The starting design is a 122-residue nanobody directed at a bacterial nucleotidyltransferase domain-containing protein.

Target sequence: MLTQSDRQTVAEFTRRLKRTISVRDVRVFGSRARGNAAPDSGLDVFVVLESCTPELRQRINDIAWEVGFEDDKIISPLVATVDQLERGPFSASPLLLAIEQEGVRL

Starting design: EVQLVESGGGLVQPGGSLTLSCAASGFTFTSYKYAWYRQAPGKKRELVAGIFRNGITQYMDSVKGRFTISRDNAKNSVYLQMNSLRAEDTAVYYCAAIKKLSPDTREQIKYWGQGTLVTVSS

Structure prediction before any mutation:
Amino acid sequence: MLTQSDRQTVAEFTRRLKRTISVRDVRVFGSRARGNAAPDSGLDVFVVLESCTPELRQRINDIAWEVGFEDDKIISPLVATVDQLERGPFSASPLLLAIEQEGVRL
Amino acid sequence: EVQLVESGGGLVQPGGSLTLSCAASGFTFTSYKYAWYRQAPGKKRELVAGIFRNGITQYMDSVKGRFTISRDNAKNSVYLQMNSLRAEDTAVYYCAAIKKLSPDTREQIKYWGQGTLVTVSS
């Protein structure tokens, strides 16, 4: 289960993202979502966009690192587009299946 | 009295290098994380590099591979090694010491230095 501190961090990250980026979905996954994370482990956050450019990726990374640094956390965004989820190698990957099974929306 | 004193700024040509230093006093150095921020004229102050209490570092994307932040707990000092400098790195650079007030709040104590000017131009 996510801690209250993790929930506050992801909520702020999501809020800043949505101010300037059209985000379809945000989920926490990985060890923090499963509830077996070490206290200092990173927050893995899955972000789904309609489309992605190098500029959008840099903006997402900058927000993640600013919020993470403020909150004493490492936020690790994994970015995908809707097209990548429907087509290509990621659409059938074990990682996507794990996110669908274990991912937590806030 | 809490003090953060930056030094090492100056004029450098593109491609050059500088090392910024930040000497801290007046508080328990190891209880804080540290960061370098910069502010170019007409722009908002931006976070350039951070180092957590456990030594983990993070960087803004545009400086990754060129800048290195480090801390020396014995000397109560923080450093920023800047290599392959570009004109867009021109700014006043500020050292910051940051500590959260508790694990369950986003409130924090933050101290700032006075800044050191870095100018990158031919």
């Amino acid at each position: 289960m996510l801690t209250q501190s993790d929930r506050q961090t992801v909520a702020e990250f999501t809020r800043r993202l949505k101010r300037t980026i059209s985000v379809r979905d945000v989920r926490v996954f990985g060890s923090r979502a499963r509830g077996n994370a070490a206290p200092d482990s990173g927050l893995d956050v899955f972000v789904v966009l309609e489309s992605c450019t190098p500029e959008l990726r840099q903006r997402i990374n900058d927000i993640a690192w600013e919020v993470g640094f403020e909150d004493d956390k490492i936020i690790s965004p994994l970015v995908a587009t809707v097209d990548q989820l429907e087509r290509g190698p990621f659409s059938a990957s074990p990682l996507l299946l794990a996110i669908e099974q274990e991912g937590v929306r806030l | 009295e809490v003090q953060l004193v930056e030094s090492g700024g100056g004029l450098v040509q593109p491609g050059g290098s500088l090392t910024l230093s930040c000497a801290a006093s007046g508080f328990t150095f190891t209880s804080y994380k540290y960061a370098w921020y910069r502010q170019a004229p007409g722009k908002k102050r931006e976070l350039v590099a951070g180092i957590f209490r456990n030594g983990i570092t993070q960087y803004m994307d545009s400086v990754k591979g060129r800048f290195t932040i480090s801390r020396d707990n014995a000397k109560n000092s923080v450093y920023l090694q800047m290599n392959s400098l570009r004109a867009e790195d021109t700014a006043v650079y500020y050292c910051a010491a940051i500590k959260k007030l508790s694990p369950d709040t986003r409130e924090q104590i933050k101290y700032w230095g006075q800044g050191t000017l870095v100018t990158v131009s031919s």

Nothing here has been made or tested, so all structures and binding outcomes are computed. Numbering is sequential along each chain, with no antibody scheme applied.

The nanobody sits against a target helix and the loop that follows it. Binder residues K33, A35, L47, F52 and I98 surround target F69, while binder L47 and Q58 rest against target W65. K33 also hydrogen-bonds to the target backbone at F69 and E70 and forms a salt bridge with D72. From CDR3, K100 lies against target D71, R106 pairs with target E70 and D71, and P103 makes a backbone hydrogen bond with target S5.

## Candidate 1: Q108→S

The predicted effect of Q108→S is improved target engagement relative to the starting design. This CDR3 position only grazes target E70 with either side chain. Elsewhere, binder I98 eases away from target F69 and binder K44 nears the like-charged target R19, so the contacts do not explain the gain. This candidate becomes the current lead.

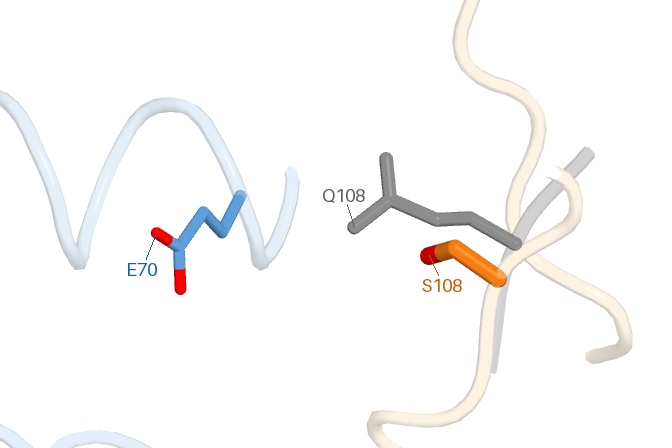
Q108→S beside target E70, with the old side chain in gray, the new one in orange and the target in blue. The close-ups each come from a single predicted structure, whose polar contacts are dashed; only those that persist from model to model count as bonds in the text.

## Candidate 2: Y34→M

Variant Y34→M is modelled as a binder equivalent to the current lead. Tyrosine and methionine both have only marginal contact with target F69, which suggests that this CDR1 side chain contributes little to the interface. The lead keeps Y34.

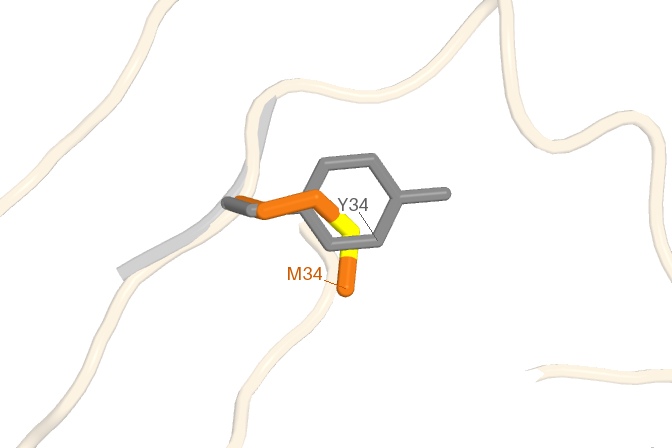
Y34→M, with no target residue close enough to draw.

## Candidate 3: K33→G, G50→D, D104→I, R106→K

The computed verdict on K33→G, G50→D, D104→I and R106→K is greatly reduced binding. The complex cannot be placed reliably, so the new contacts are unknown. Glycine removes the side chain that paired with target D72, aspartate puts a charge near target W65 and F69, and lysine may not span target E12, E70 and D71 as arginine does in the lead. No single cause can be assigned, and all four are dropped.

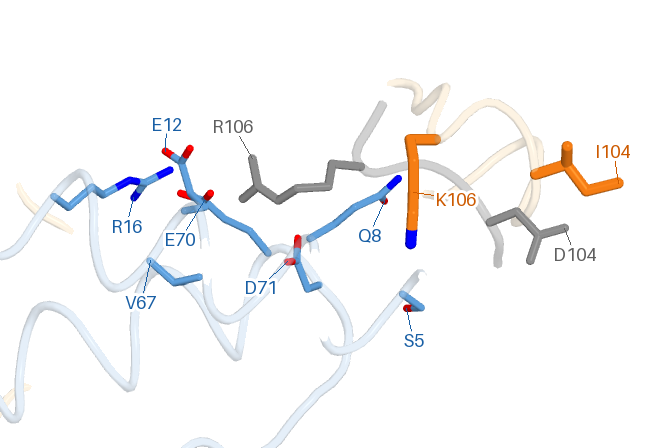
R106→K and D104→I laid onto the lead's pose, near target S5, Q8, E12, E70 and D71.

## Candidate 4: A35→F, F52→V, Y59→W, P103→S

Together, A35→F, F52→V, Y59→W and P103→S sharply reduce predicted engagement. No dependable binding mode emerges. In the lead, binder A35 and F52 both touch target F69, so enlarging one and shrinking the other plausibly misshapes the pocket around that ring. The other two mutations may also contribute, and the lead stands.

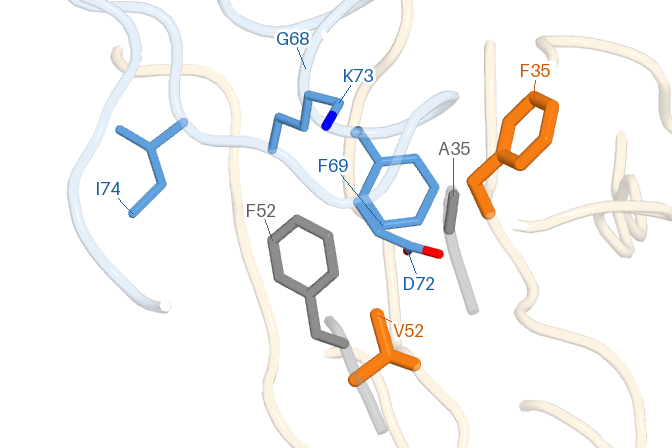
F52→V and A35→F near target F69, D72 and I74.

## Candidate 5: Y34→M, F52→L, Q58→G, I98→L

The variant carrying Y34→M, F52→L, Q58→G and I98→L behaves as an improved binder in the prediction. L98 settles against target F69, which I98 only skimmed. L52 keeps target F69 but gives up D72, G58 retains little of glutamine's contact with target W65, and M34 stays peripheral. Closer packing at 98 or extra room at 58 could be responsible, but neither is isolated. All four pass into the new lead.

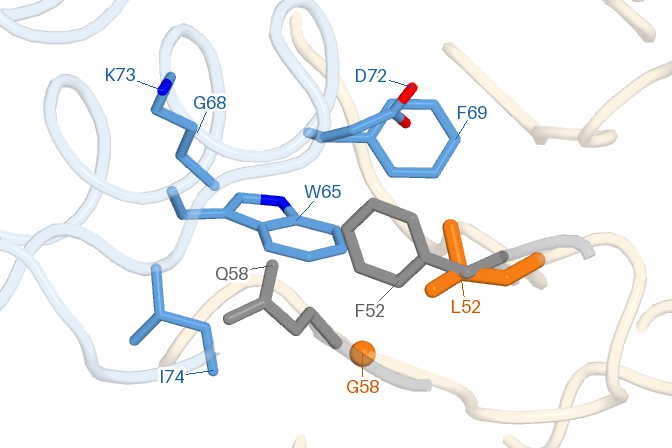
F52→L and Q58→G near target W65, F69 and D72.

## Candidate 6: R106→H

The verdict on R106→H is reduced predicted binding. Arginine lies along target Q8 and E12 and forms salt bridges with E70 and D71. Histidine, shorter and mostly neutral, holds only D71, through packing and a hydrogen bond. Binder K110 picks up a salt bridge to target E70, apparently without making up for the lost reach and charge. R106 stays.

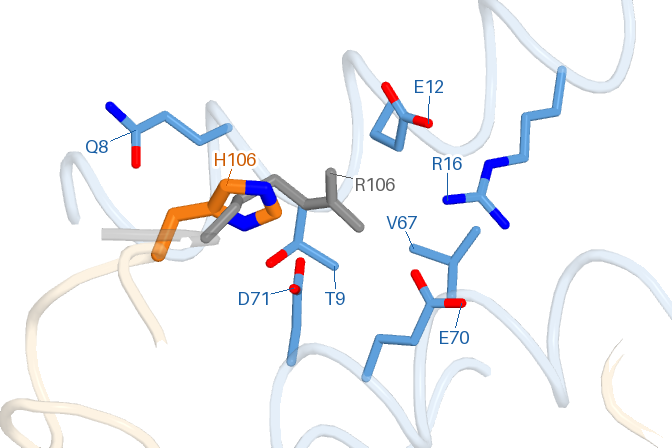
R106→H among target Q8, E12, R16, E70 and D71.

## Candidate 7: D104→S

With D104→S, modelled engagement is comparable to the current lead. Aspartate brushes target Q8, and serine brushes S5 and Q8. Neither makes a firm contact, so the charge at this CDR3 position seems dispensable. The mutation is not kept.

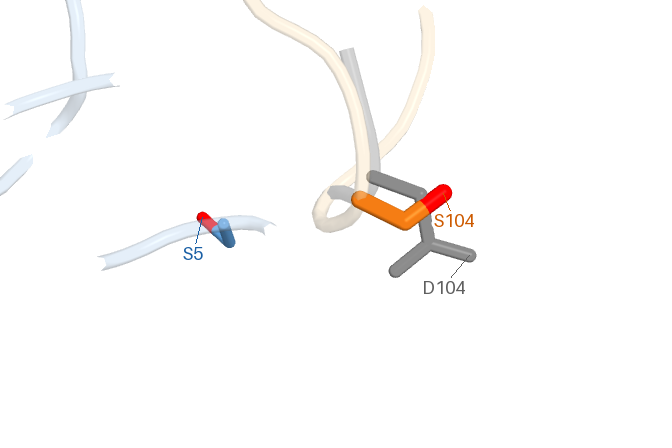
D104→S beside target S5.

## Candidate 8: M34→I, G50→W, G58→W, Y59→F

Combining M34→I, G50→W, G58→W and Y59→F gives a binder predicted to be severely compromised. Its position on the target is unresolved. Both CDR2 glycines lie near target W65, with G50 also near F69, and two tryptophans probably cannot fit there, although the other mutations confound that reading. The lead is unchanged.

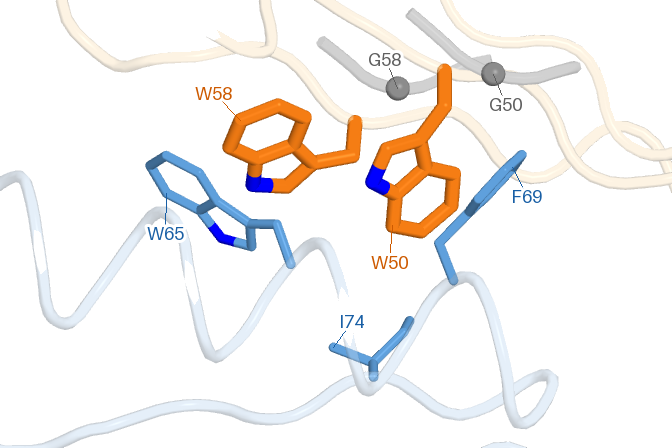
G50→W and G58→W near target W65, F69 and I74.

## Candidate 9: I51→V

The computed verdict on I51→V is essentially unchanged binding. Either residue makes only glancing contact with target F69, so trimming one carbon from this CDR2 side chain appears to cost the interface nothing. The lead keeps I51.

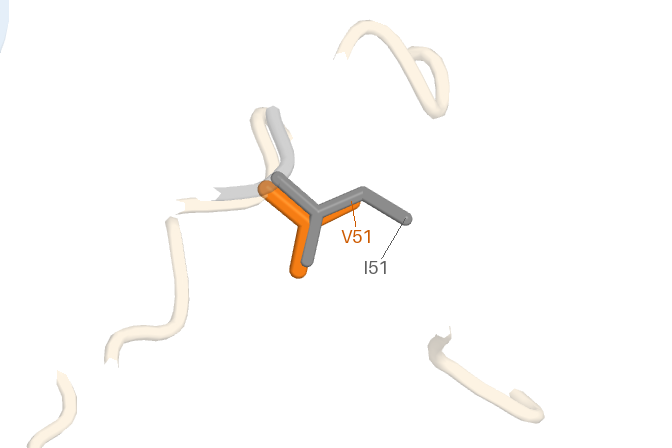
I51→V, with no target residue within drawing range.

## Candidate 10: P103→H

P103→H leaves predicted engagement level with the current lead. Histidine makes a backbone hydrogen bond with target S5, which proline only skims in this lead, while binder K100 loses its hydrogen bond to the backbone of target D71. The two changes may offset each other. P103 stays.

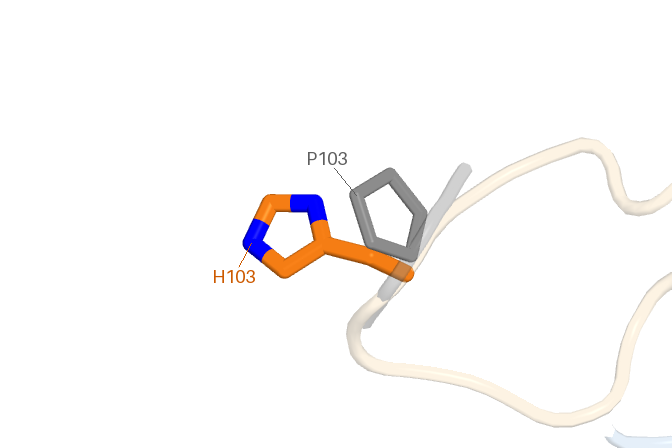
P103→H, with no target residue near enough to show.

## Candidate 11: G50→D

Variant G50→D is modelled as a badly compromised binder. It finds no reliable placement, and here one mutation is responsible. Glycine sits at the edge of target W65 and F69. Aspartate likely crowds those rings and forces a charge into a nonpolar spot, on a helix that is already acidic. G50 stays.

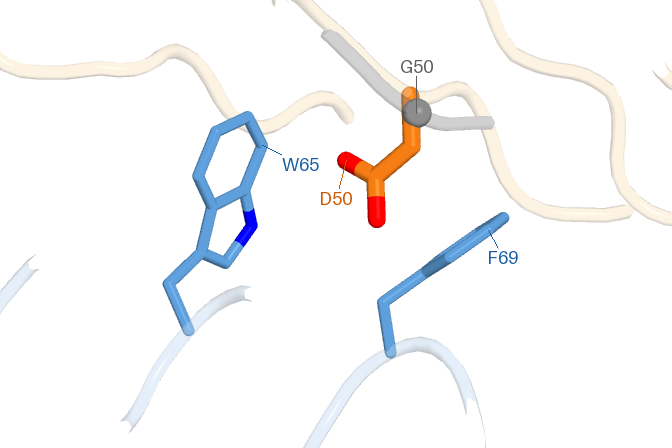
G50→D beside target W65 and F69.

## Candidate 12: T57→A, L98→I, D104→N, K110→S

For T57→A, L98→I, D104→N and K110→S, the verdict is about the same predicted binding. N104 gains a backbone hydrogen bond with target Q8, while I98 loosens from target F69 and binder K100 from target D72. S110 loses a faint contact with target E70, and position 57 has no lasting contact either way. Small gains and losses may cancel, and none of the four is adopted.

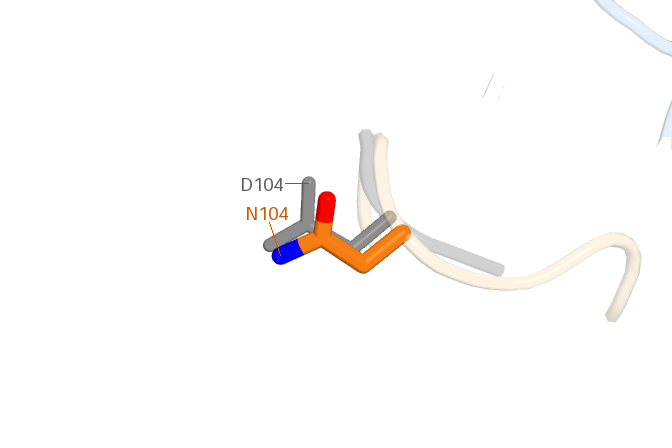
D104→N, with no target residue close enough to appear.

## Candidate 13: G58→F

The effect of G58→F on predicted engagement is a large reduction. Phenylalanine presses against target W65, as binder M60 now does, but binder L98 loses its packing with target F69 and K100 with target D72. The added bulk may lever the nanobody out of its seat, buying contact at CDR2 at the expense of CDR3. The lead keeps G58.

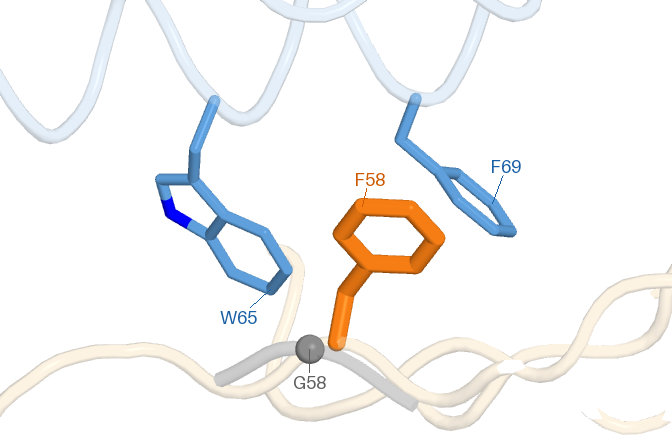
G58→F beside target W65 and F69.

## Candidate 14: K33→Q, G58→F, Y59→K, D104→H

The variant with K33→Q, G58→F, Y59→K and D104→H behaves as a much poorer binder in the model. Q33 keeps the hydrogen bond to the backbone of target F69 but loses the one to E70 and the D72 salt bridge. F58 again meets target W65, K59 drifts from it, and H104 makes a backbone hydrogen bond with target Q8.

Binder R53 now pairs with target D72, I56 touches target I74 and L98 touches target E70, while K100 loses contacts with target D71 and D72. Since G58→F alone is very costly, the share due to K33→Q is unknown. The lead stands.

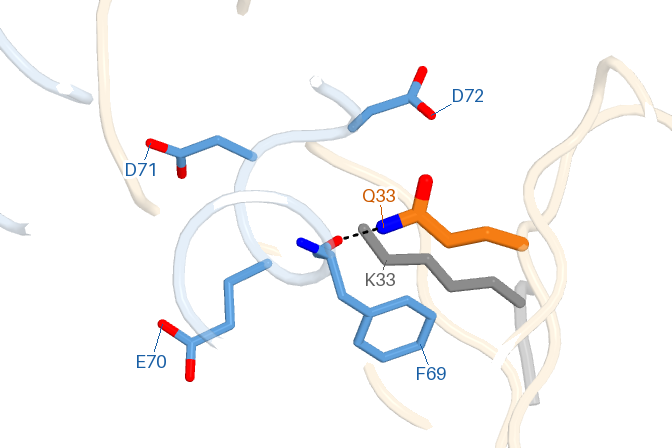
K33→Q near target F69, E70, D71 and D72.

## Candidate 15: K33→W

The computed verdict on K33→W is far weaker binding. No trustworthy complex results. Lysine lays its chain along target F69 and offers its amine to D72 and to backbone carbonyls near the end of the helix. A bulky, uncharged indole probably cannot reproduce that arrangement. K33 stays.

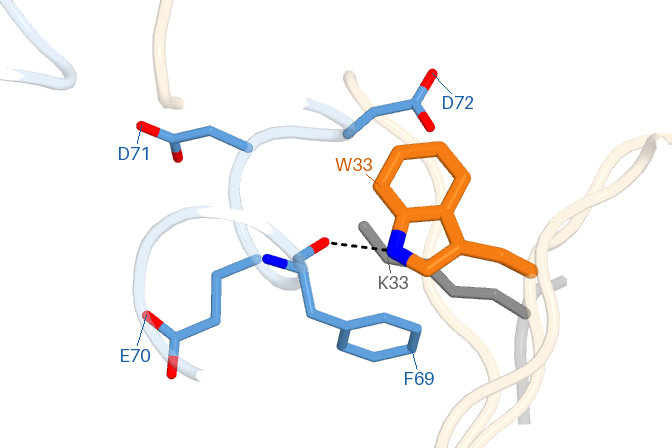
K33→W near target F69, E70, D71 and D72.

## Candidate 16: M34→I, G50→A, L52→I, R106→W

With M34→I, G50→A, L52→I and R106→W, expected engagement falls far below the current lead. The binding geometry is too uncertain to read. Tryptophan cannot form arginine's salt bridges with target E70 and D71, and even a methyl at binder position 50 might crowd target W65 and F69, but these effects cannot be separated. All four are dropped.

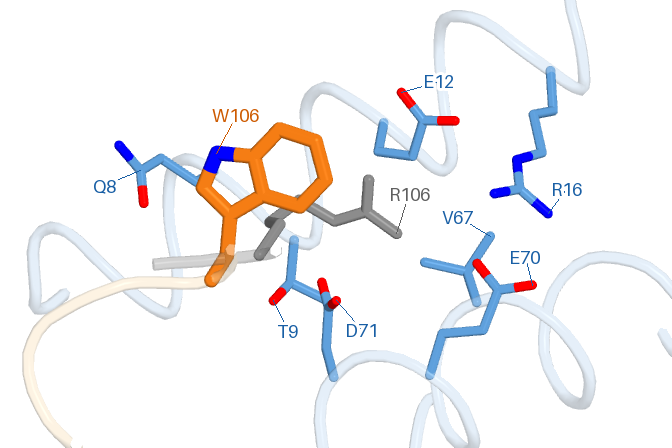
R106→W among target Q8, E12, R16, E70 and D71.

## Candidate 17: L52→F

Variant L52→F is predicted to be an improved binder. Both residues sit against target F69, and the aromatic ring may offer it a broader surface. Binder D104 gains a backbone hydrogen bond with target Q8, while L98 slips from F69. Restoring the starting residue helps, which suggests that candidate 5 advanced despite F52→L. This becomes the current lead.

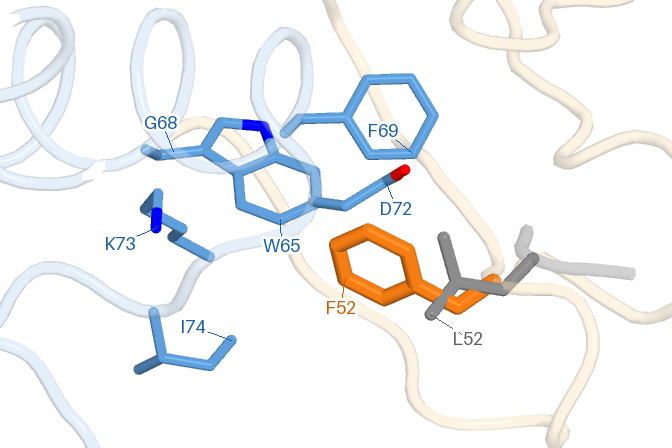
L52→F near target W65, F69, D72 and I74.

## Candidate 18: T57→S, K100→S, R106→M, S108→T

The verdict on T57→S, K100→S, R106→M and S108→T is a steep drop in predicted binding. M106 touches target Q8 and D71 but loses the salt bridges to E12, E70 and D71. S100 trades packing against target D71 and D72 for a hydrogen bond to D72, and binder D104 loses its bond with Q8. Positions 57 and 108 remain peripheral. Removing two positive charges from an acidic patch is a plausible cause, though neither is tested alone here. The lead stands.

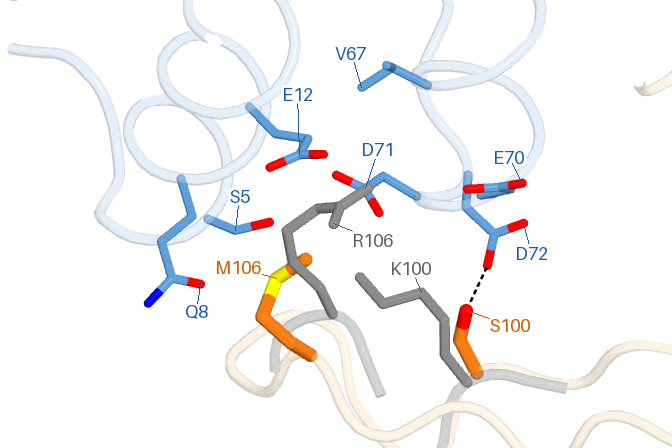
R106→M and K100→S near target Q8, E12, E70, D71 and D72.

## The final design

Candidate 17 is the best overall and ranks far above the start in predicted binding, with a moderately confident interface. It differs from the start by Y34→M, Q58→G, I98→L and Q108→S.

Final design: EVQLVESGGGLVQPGGSLTLSCAASGFTFTSYKMAWYRQAPGKKRELVAGIFRNGITGYMDSVKGRFTISRDNAKNSVYLQMNSLRAEDTAVYYCAALKKLSPDTRESIKYWGQGTLVTVSS

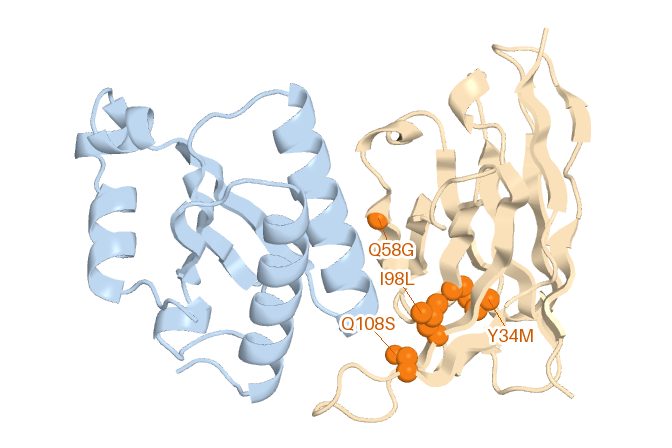
The whole final complex, with the target in pale blue, the binder in pale orange and the side chains that differ from the start as orange spheres.

## What this target wants from a binder

The predictions favor a close-fitting nonpolar surface around target W65 and F69, supplied by binder A35, L47 and F52, with phenylalanine preferred to leucine at 52. They also favor leaving room beside those rings, with glycine at binder positions 50 and 58. Aspartate at 50 and phenylalanine at 58 are each enough to cause a large predicted loss.

Toward the target's acidic residues, the models favor long, positive side chains. Binder K33 engages target D72 and the nearby backbone, and R106 spans target E12, E70 and D71. Tryptophan at 33 and histidine at 106 each lower predicted binding, and every combination that replaces either residue fares poorly.

Serine is favored over glutamine at binder position 108, for reasons the contacts leave open, while positions 34, 51, 103 and 104 tolerate the single mutations tried. The changes the predictions argue against most are crowding the target's aromatic pair and stripping positive charge from binder positions 33 and 106.